A binder for this site on a carboxymuconolactone decarboxylase family protein from a Gammaproteobacteria bacterium faced a problem of mixed chemistry. The largely helical surface set aliphatic and aromatic side chains among acids, bases and amides, so covering its nonpolar parts also meant accommodating polar groups that would otherwise be solvated by water.

The target sequence: MSWIDATQAPTALEAALAHRPELLARYRAFYGSFWADGLVPRRVLELCRLRVAAIHDCESEWLLRDAEVNLDADEQERLRAGEVEGFTGPERAALALAEQIPYGHHQVTDAQVEVATAAFGEPACVSLLTALAFFDVTCRLRLGLDLPAEPGVLDAPPLSNGALA

The starting design, an 82-residue minibinder: MTLEERAARFRSDPEFAGYVRQFEQEKAVLLSLQAALAAEIAGGSPGDSPERQERRRAFLARQVAGTRRFLENMLDVMERQQ

Co-folded model of the target and the binder:
């Protein structure tokens, strides 16, 4: 029995996906890779996830928290309001992309991508953009399925090989 | 300022043409949801239990609120870019 199965209840989204067990397995592998690979700092992913949730007003995504990232109440309030000036330069670069992706790719500028690439490198920037698109998808699914909004732990695996980078 | 008043400032700006198109599409969704909510409040669905009618009303109300917030956030982003 895997440790993941023993310690956390699935999120409402995973419970819905469990009607398709092979789909759920592929979802876990794909979604988990953003968090486990260490290419994008885990804090950056969590900041962006919450900003996308705030943009959608998606409470069922917003109330989940990554087990490893700690955000104080002020940081959470700023993410909810879109007040991103207090975050670091690399964090703001990622948040700028997070604020564009839900409104369509046509508003993502070459300059925004260049700033993010300079901050994270090309492989991490690809992973970040893919994760942002997926955060947008999970919010839309939660809203479309009217999933319940409950506080909980995000089902993201722990950091794997990239922890020392 | 209303959503319309805020958006009006961008309608003649070609740099924001993509945002404006997306805004208009999402505004149409908002208006459709508002109409659906109003219809549900006015008559409901005669074959549904009161509990199901209330759940549908609550769902539509959440969709209206969320869609309005989504549009407000879009305008916030646009205004920060000029």
């Amino acid at each position: 029995m895997s440790w993941i199965d023993a310690t956390q209840a699935p999120t409402a989204l995973e419970a819905a996906l469990a009607h398709r067990p092979e789909l759920l397995a592929r979802y876990r592998a794909f979604y988990g890779s953003f968090w486990a690979d260490g290419l994008v700092p885990r804090r950056v992913l969590e900041l962006c996830r919450l900003r996308v949730a705030a943009i959608h007003d998606c409470e069922s995504e917003w109330l989940l928290r990554d087990a490893e990232v700690n955000l104080d109440a002020d940081e959470q309030e700023r993410l909810r309001a879109g007040e991103v000036e207090g975050f670091t330069g690399p964090e703001r670069a990622a948040l700028a992309l997070a604020e564009q992706i839900p409104y369509g790719h046509h508003q993502v500028t070459d300059a925004q991508v260049e700033v993010a690439t300079a901050a994270f490198g090309e492989p991490a920037c690809v992973s970040l953009l893919t994760a942002l698109a997926f955060f947008d998808v999970t919010c839309r699914l939660r809203l479309g399925l009217d999933l319940p909004a409950e506080p909980g732990v995000l089902d993201a695996p722990p950091l794997s090989n990239g922890a020392l980078a | 300022m209303t959503l319309e008043e805020r958006a009006a400032r961008f309608r003649s700006d070609p740099e924001f043409a993509g945002y404006v198109r997306q805004f208009e599409q999402e505004k149409a969704v908002l208006l459709s949801l508002q109409a659906a909510l109003a219809a549900e409040i006015a008559g409901g669905s005669p074959g549904d239990s009161p509990e199901r009618q209330e759940r549908r009303r609550a769902f539509l109300a959440r969709q209206v609120a969320g869609t309005r917030r989504f549009l407000e956030n879009m305008l916030d982003v646009m205004e920060r870019q000029q």

All structures and effects on binding described here were computed predictions, not measurements. Each variant was compared with its parent, the best design up to that point.

The starting design made contact through its second and third helices. From the second, Tyr19 lay against the target's Tyr103. From the third, Phe70 covered the target's Ile55, His56, Pro102 and Tyr103, while Met74 also met Tyr103. Salt bridges joined the binder's Arg62 and Arg80 to the target's Asp146 and Glu99, respectively.

## Variant 1: positions 59 and 73

Aspartate in place of Phe59 and glutamine in place of Asn73, both in the binder's third helix, gave a large predicted loss. In the parent, Phe59 rested against the target's Asp146, and Asn73 hydrogen-bonded to the backbone of the target's Ala54 and Ile55. The variant could not be placed reliably. An acid beside Asp146 may have been repelled, and the longer amide may have overshot its backbone partners, but the two effects could not be separated.

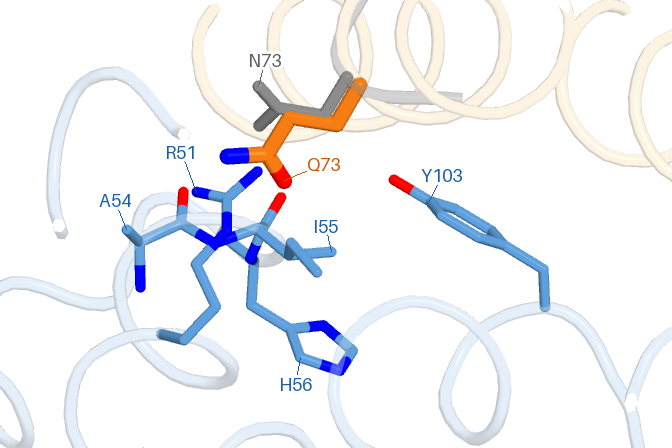
Glutamine in place of Asn73, laid onto the parent's pose near the target's Ala54 and Ile55, with the old side chain gray, the new one orange and target residues blue. Only one of the repeated predictions is pictured each time, with dashes for its possible hydrogen bonds; the text counts only contacts that most of the models share.

## Variant 2: positions 18 and 19

With aspartate in place of Gly18 and isoleucine in place of Tyr19, both in the second helix, predicted affinity decreased sharply. Gly18 had made a backbone hydrogen bond to the target's His106, while Tyr19 had hydrogen-bonded to Gln100 and lain against Tyr103 and Gln107. No dependable binding mode emerged. Isoleucine lacks tyrosine's flat ring and hydroxyl, and aspartate may have crowded a close approach that glycine allowed.

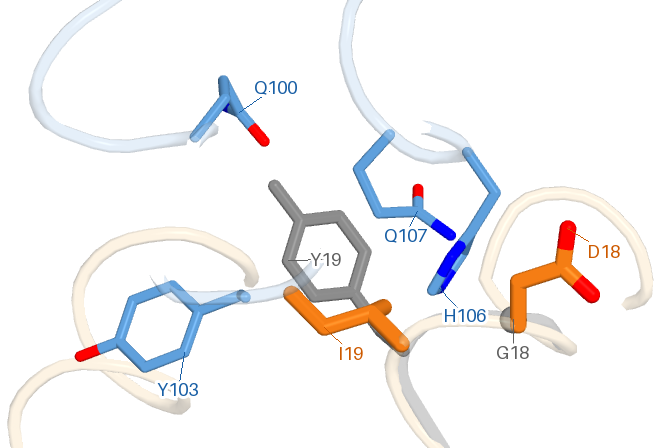
Aspartate in place of Gly18 and isoleucine in place of Tyr19, laid onto the parent's pose beside the target's Gln100, Tyr103, His106 and Gln107.

## Variant 3: positions 15 and 69

Serine in place of Glu15, in a binder loop, and leucine in place of Arg69, in the third helix, ranked far worse. Glu15 had no persistent target partner, whereas Arg69 lay against the target's Asp57. The variant's position was uncertain. Leucine may have been a poor neighbor for a carboxylate, though a change in the loop's behavior could also have contributed.

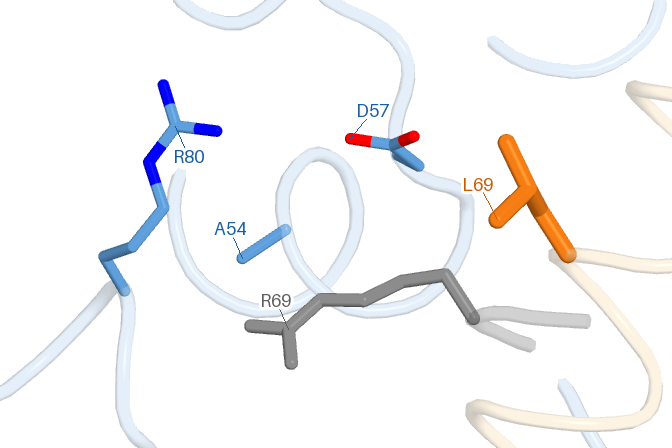
Leucine in place of Arg69, with the target's Ala54, Asp57 and Arg80.

## Variant 4: positions 59 and 62

The variant with methionine in place of Phe59 and lysine in place of Arg62 was expected to be a weaker binder. Both original residues met the target's Asp146, one by packing and the other through a salt bridge. The edits preserved nonpolar character and charge, yet the complex was not modelled with confidence. Shape may therefore have mattered, since a rigid ring and a planar guanidinium both gave way to more flexible groups.

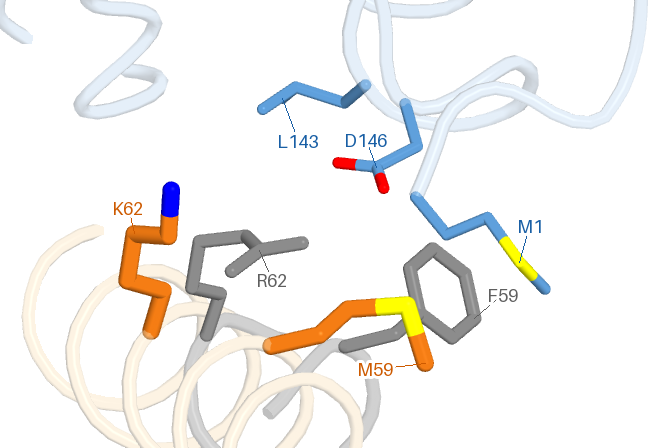
Methionine in place of Phe59 and lysine in place of Arg62, with the target's Met1, Leu143 and Asp146.

## Variant 5: positions 62 and 81

Predicted binding was greatly reduced by threonine in place of Arg62 together with phenylalanine in place of Gln81. Gln81, near the binder's C terminus, had only grazed the target's Gln100, while Arg62 had paired with Asp146. The variant found no convincing placement. Short, neutral threonine could not form that salt bridge, a plausible cause, although the added ring might also have interfered.

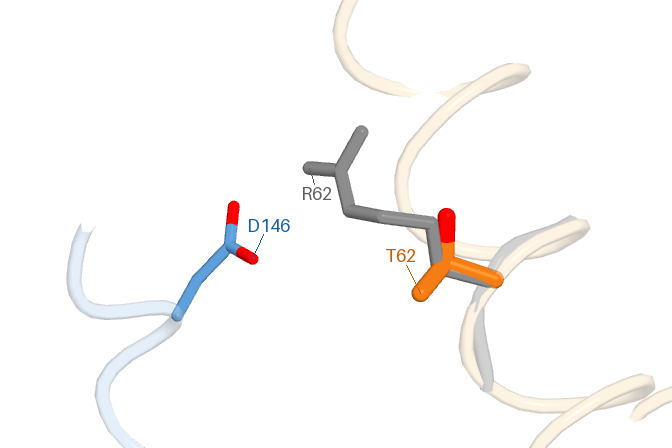
Threonine in place of Arg62, laid onto the parent's pose near the target's Asp146.

## Variant 6: positions 77 and 80

Lysine in place of Val77 and asparagine in place of Arg80, late in the third helix, brought a large predicted loss. Val77 had leaned on the target's Glu99, and Arg80 had formed a salt bridge with that acid despite the nearby positive charge of the target's Arg51. The new contacts could not be established. Moving the positive charge back one helical turn apparently failed to compensate for losing the original ion pair and a compact nonpolar contact.

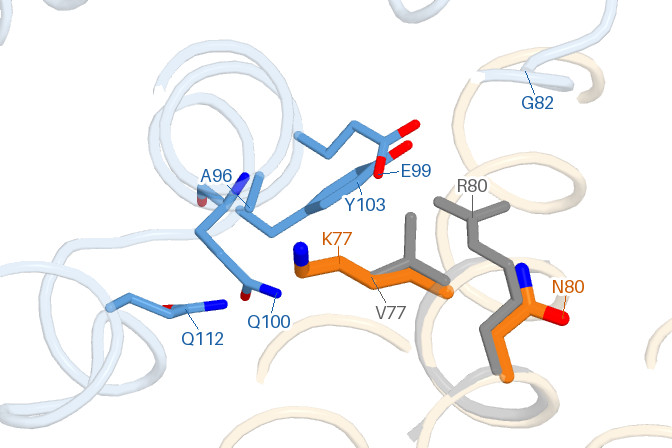
Lysine in place of Val77 and asparagine in place of Arg80, laid onto the parent's pose near the target's Glu99, Gln100 and Tyr103.

## Variant 7: positions 63 and 81

Alanine in place of both Gln63 and Gln81 ranked worse. These third-helix glutamines had lightly brushed the target's Leu143 and Gln100, respectively, and neither alanine kept a lasting contact. Elsewhere, the binder's Arg21 acquired a hydrogen bond to the target's His106, without offsetting the predicted loss. At least one of the peripheral amides may have contributed more than its light contact suggested.

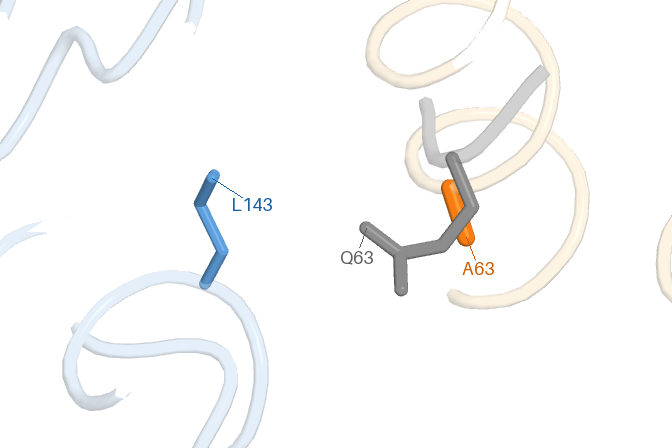
Alanine in place of Gln63, near the target's Leu143.

## Variant 8: positions 21 and 22

Glutamate in place of Arg21 and lysine in place of Gln22, in the second helix, produced a predicted gain. Neither residue at position 21 engaged the target consistently. Gln22 had only skimmed the target's Tyr103, whereas Lys22 lay against it, although close to the like charge of the target's Arg140. Lysine's methylene chain may have covered the ring well enough to outweigh that repulsion, and Glu21 may have helped by balancing local charge. Both edits were carried forward.

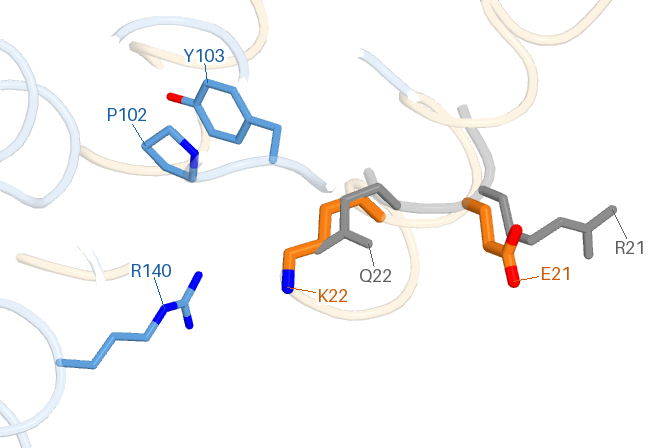
Glutamate in place of Arg21 and lysine in place of Gln22, with the target's Pro102, Tyr103 and Arg140.

## Variant 9: positions 19 and 59

Predicted affinity fell steeply with arginine in place of Tyr19 and tyrosine in place of Phe59. The parent's Tyr19 engaged the target's Gln100, Tyr103 and Gln107, and Phe59 sat against Asp146. The variant had no trustworthy bound arrangement. Arginine, like isoleucine earlier, removed the aromatic ring at 19, while the added hydroxyl at 59 may have fitted poorly. Either edit could have been responsible.

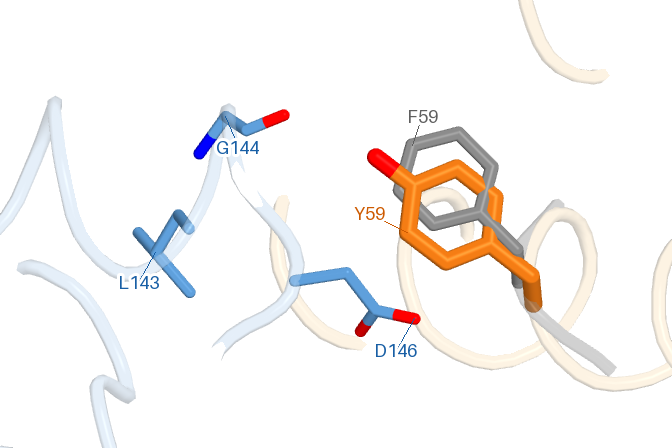
Tyrosine in place of Phe59, laid onto the parent's pose near the target's Leu143, Gly144 and Asp146.

## Variant 10: positions 15 and 77

With alanine in place of Glu15 and isoleucine in place of Val77, predicted binding was improved. Loop position 15 still had no regular target contact, and Ile77 kept valine's contact with the target's Glu99. Isoleucine retains the branched, nonpolar shape and adds one carbon, so it may have filled the space more fully, but the contacts did not show which edit helped. This variant became the parent.

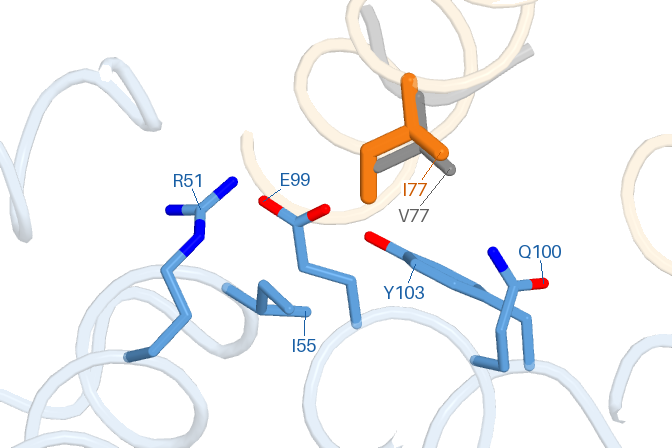
Isoleucine in place of Val77, among the target's Arg51, Ile55, Glu99, Gln100 and Tyr103.

## Variant 11: positions 41 and 71

Glutamate in place of Ile41, in the second helix, and isoleucine in place of Leu71, in the third, ranked better. Neither position had a sustained target contact before or after. A salt bridge that the parent's Arg69 made with the target's Asp57 was even lost, so the contacts did not explain the predicted gain. An effect on the binder's own helix packing was possible. Both edits were retained.

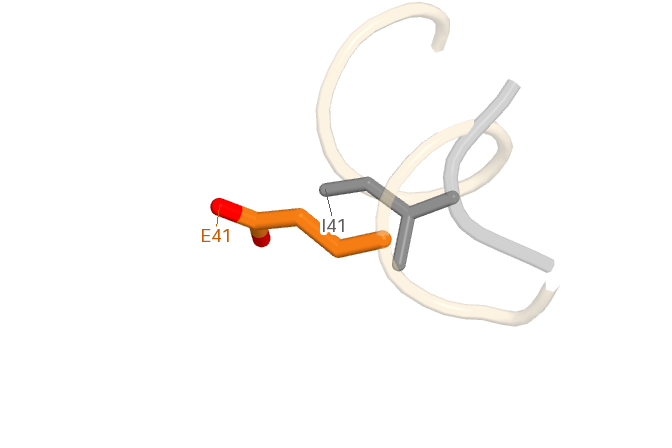
Glutamate in place of Ile41, with no target residue close enough to be drawn.

## Variant 12: positions 62 and 65

Lysine in place of Arg62 and glutamate in place of Ala65 left predicted binding essentially unchanged. Lys62 maintained the salt bridge to the target's Asp146. Glu65 lost alanine's faint contact with the target's Asp57, while the binder's Arg69 regained its salt bridge to that acid. Lysine thus appeared adequate at 62 here, which cast suspicion on Met59 in variant 4, although the parents differed. The edits were not kept.

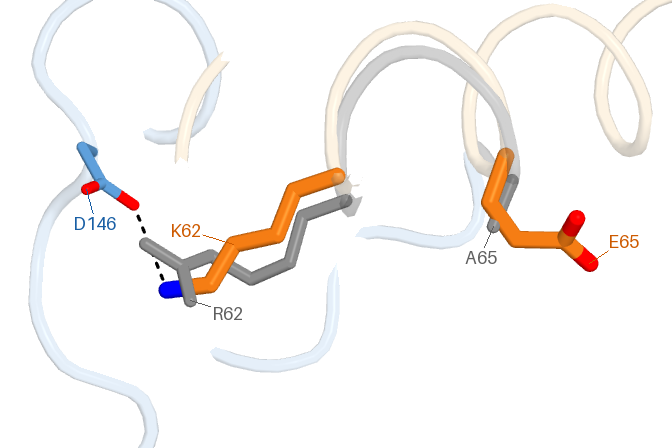
Lysine in place of Arg62 and glutamate in place of Ala65, with the target's Asp146.

## Variant 13: positions 22 and 74

Aspartate in place of Lys22 and isoleucine in place of Met74 were expected to make a much weaker binder. Both original side chains lay against the target's Tyr103, and Met74 also made a backbone hydrogen bond with it. The variant could not be docked with any certainty. Although aspartate offered a charge complementary to the target's Arg140, both replacements were shorter and may have left the tyrosine poorly covered.

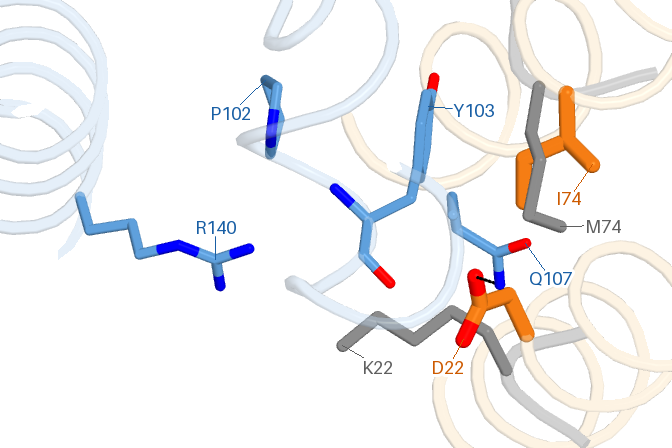
Aspartate in place of Lys22 and isoleucine in place of Met74, with the target's Pro102, Tyr103, Gln107 and Arg140.

## Variant 14: positions 69 and 81

Threonine in place of Arg69 and leucine in place of Gln81 ranked about level with the parent. Thr69 still lay against the target's Asp57, and Leu81 kept a marginal contact with Gln100. A positive charge at 69 therefore seemed dispensable, and the small, polar threonine may have suited the acid better than leucine had. The parent was retained.

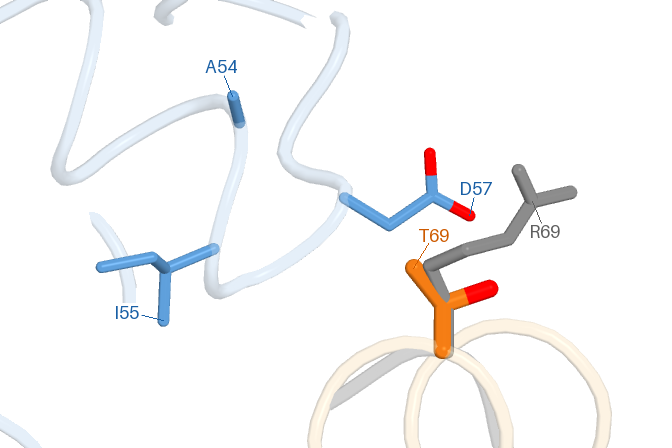
Threonine in place of Arg69, with the target's Ala54, Ile55 and Asp57.

## Variant 15: positions 69 and 77

Tyrosine in place of Arg69 and histidine in place of Ile77 led to a large predicted loss. In the parent, Arg69 met the target's Asp57, and Ile77 fitted against Glu99 and Tyr103. No reliable complex was obtained. Histidine, like lysine earlier, put a polar group where branched hydrocarbon had been, though tyrosine's bulk beside Asp57 could equally have been at fault.

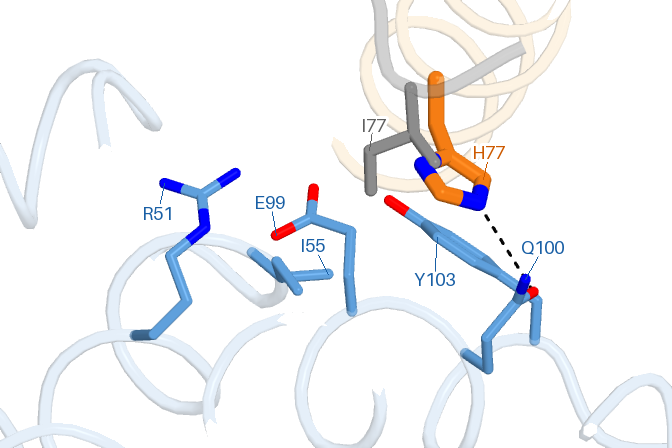
Histidine in place of Ile77, among the target's Arg51, Ile55, Glu99, Gln100 and Tyr103.

## The resulting design

The best design was variant 11, which carried Ala15, Glu21, Lys22, Glu41, Ile71 and Ile77. It ranked far better than the starting design, and its interface was predicted with confidence.

Its sequence: MTLEERAARFRSDPAFAGYVEKFEQEKAVLLSLQAALAAEEAGGSPGDSPERQERRRAFLARQVAGTRRFIENMLDIMERQQ

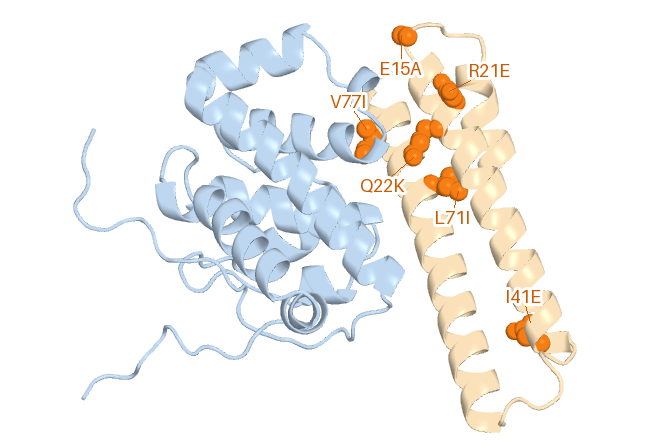
The final complex, with the target pale blue, the binder pale orange and side chains that differ from the start shown as orange spheres.

## What the predictions favored

The predictions favored surrounding the target's Tyr103 with the binder's Tyr19, Lys22, Phe70, Met74 and Ile77. That meant a ring with a hydroxyl for the target's Gln100 at 19, long side chains at 22 and 74, and a branched aliphatic one at 77. Phe70 was never varied, so its importance was inferred from contacts alone.

Around this center, the better-ranked designs kept glycine at 18, a short amide at 73 for the backbone of the target's Ala54 and Ile55, and Gln63, which finally hydrogen-bonded to the backbone of the target's Leu143. The target's Asp146 was best served by Phe59 with arginine or lysine at 62, and its Glu99 by Arg80. Beside the target's Asp57, position 69 accepted arginine or threonine.

Changes to avoid, on these predictions, included replacing the aromatic residues at 19 or 59, removing the positive charge at 62 or 80, shortening the side chains around the target's Tyr103, and placing polar groups at 77 or leucine or tyrosine at 69. Because every variant combined two edits, these preferences remained inferences about individual positions.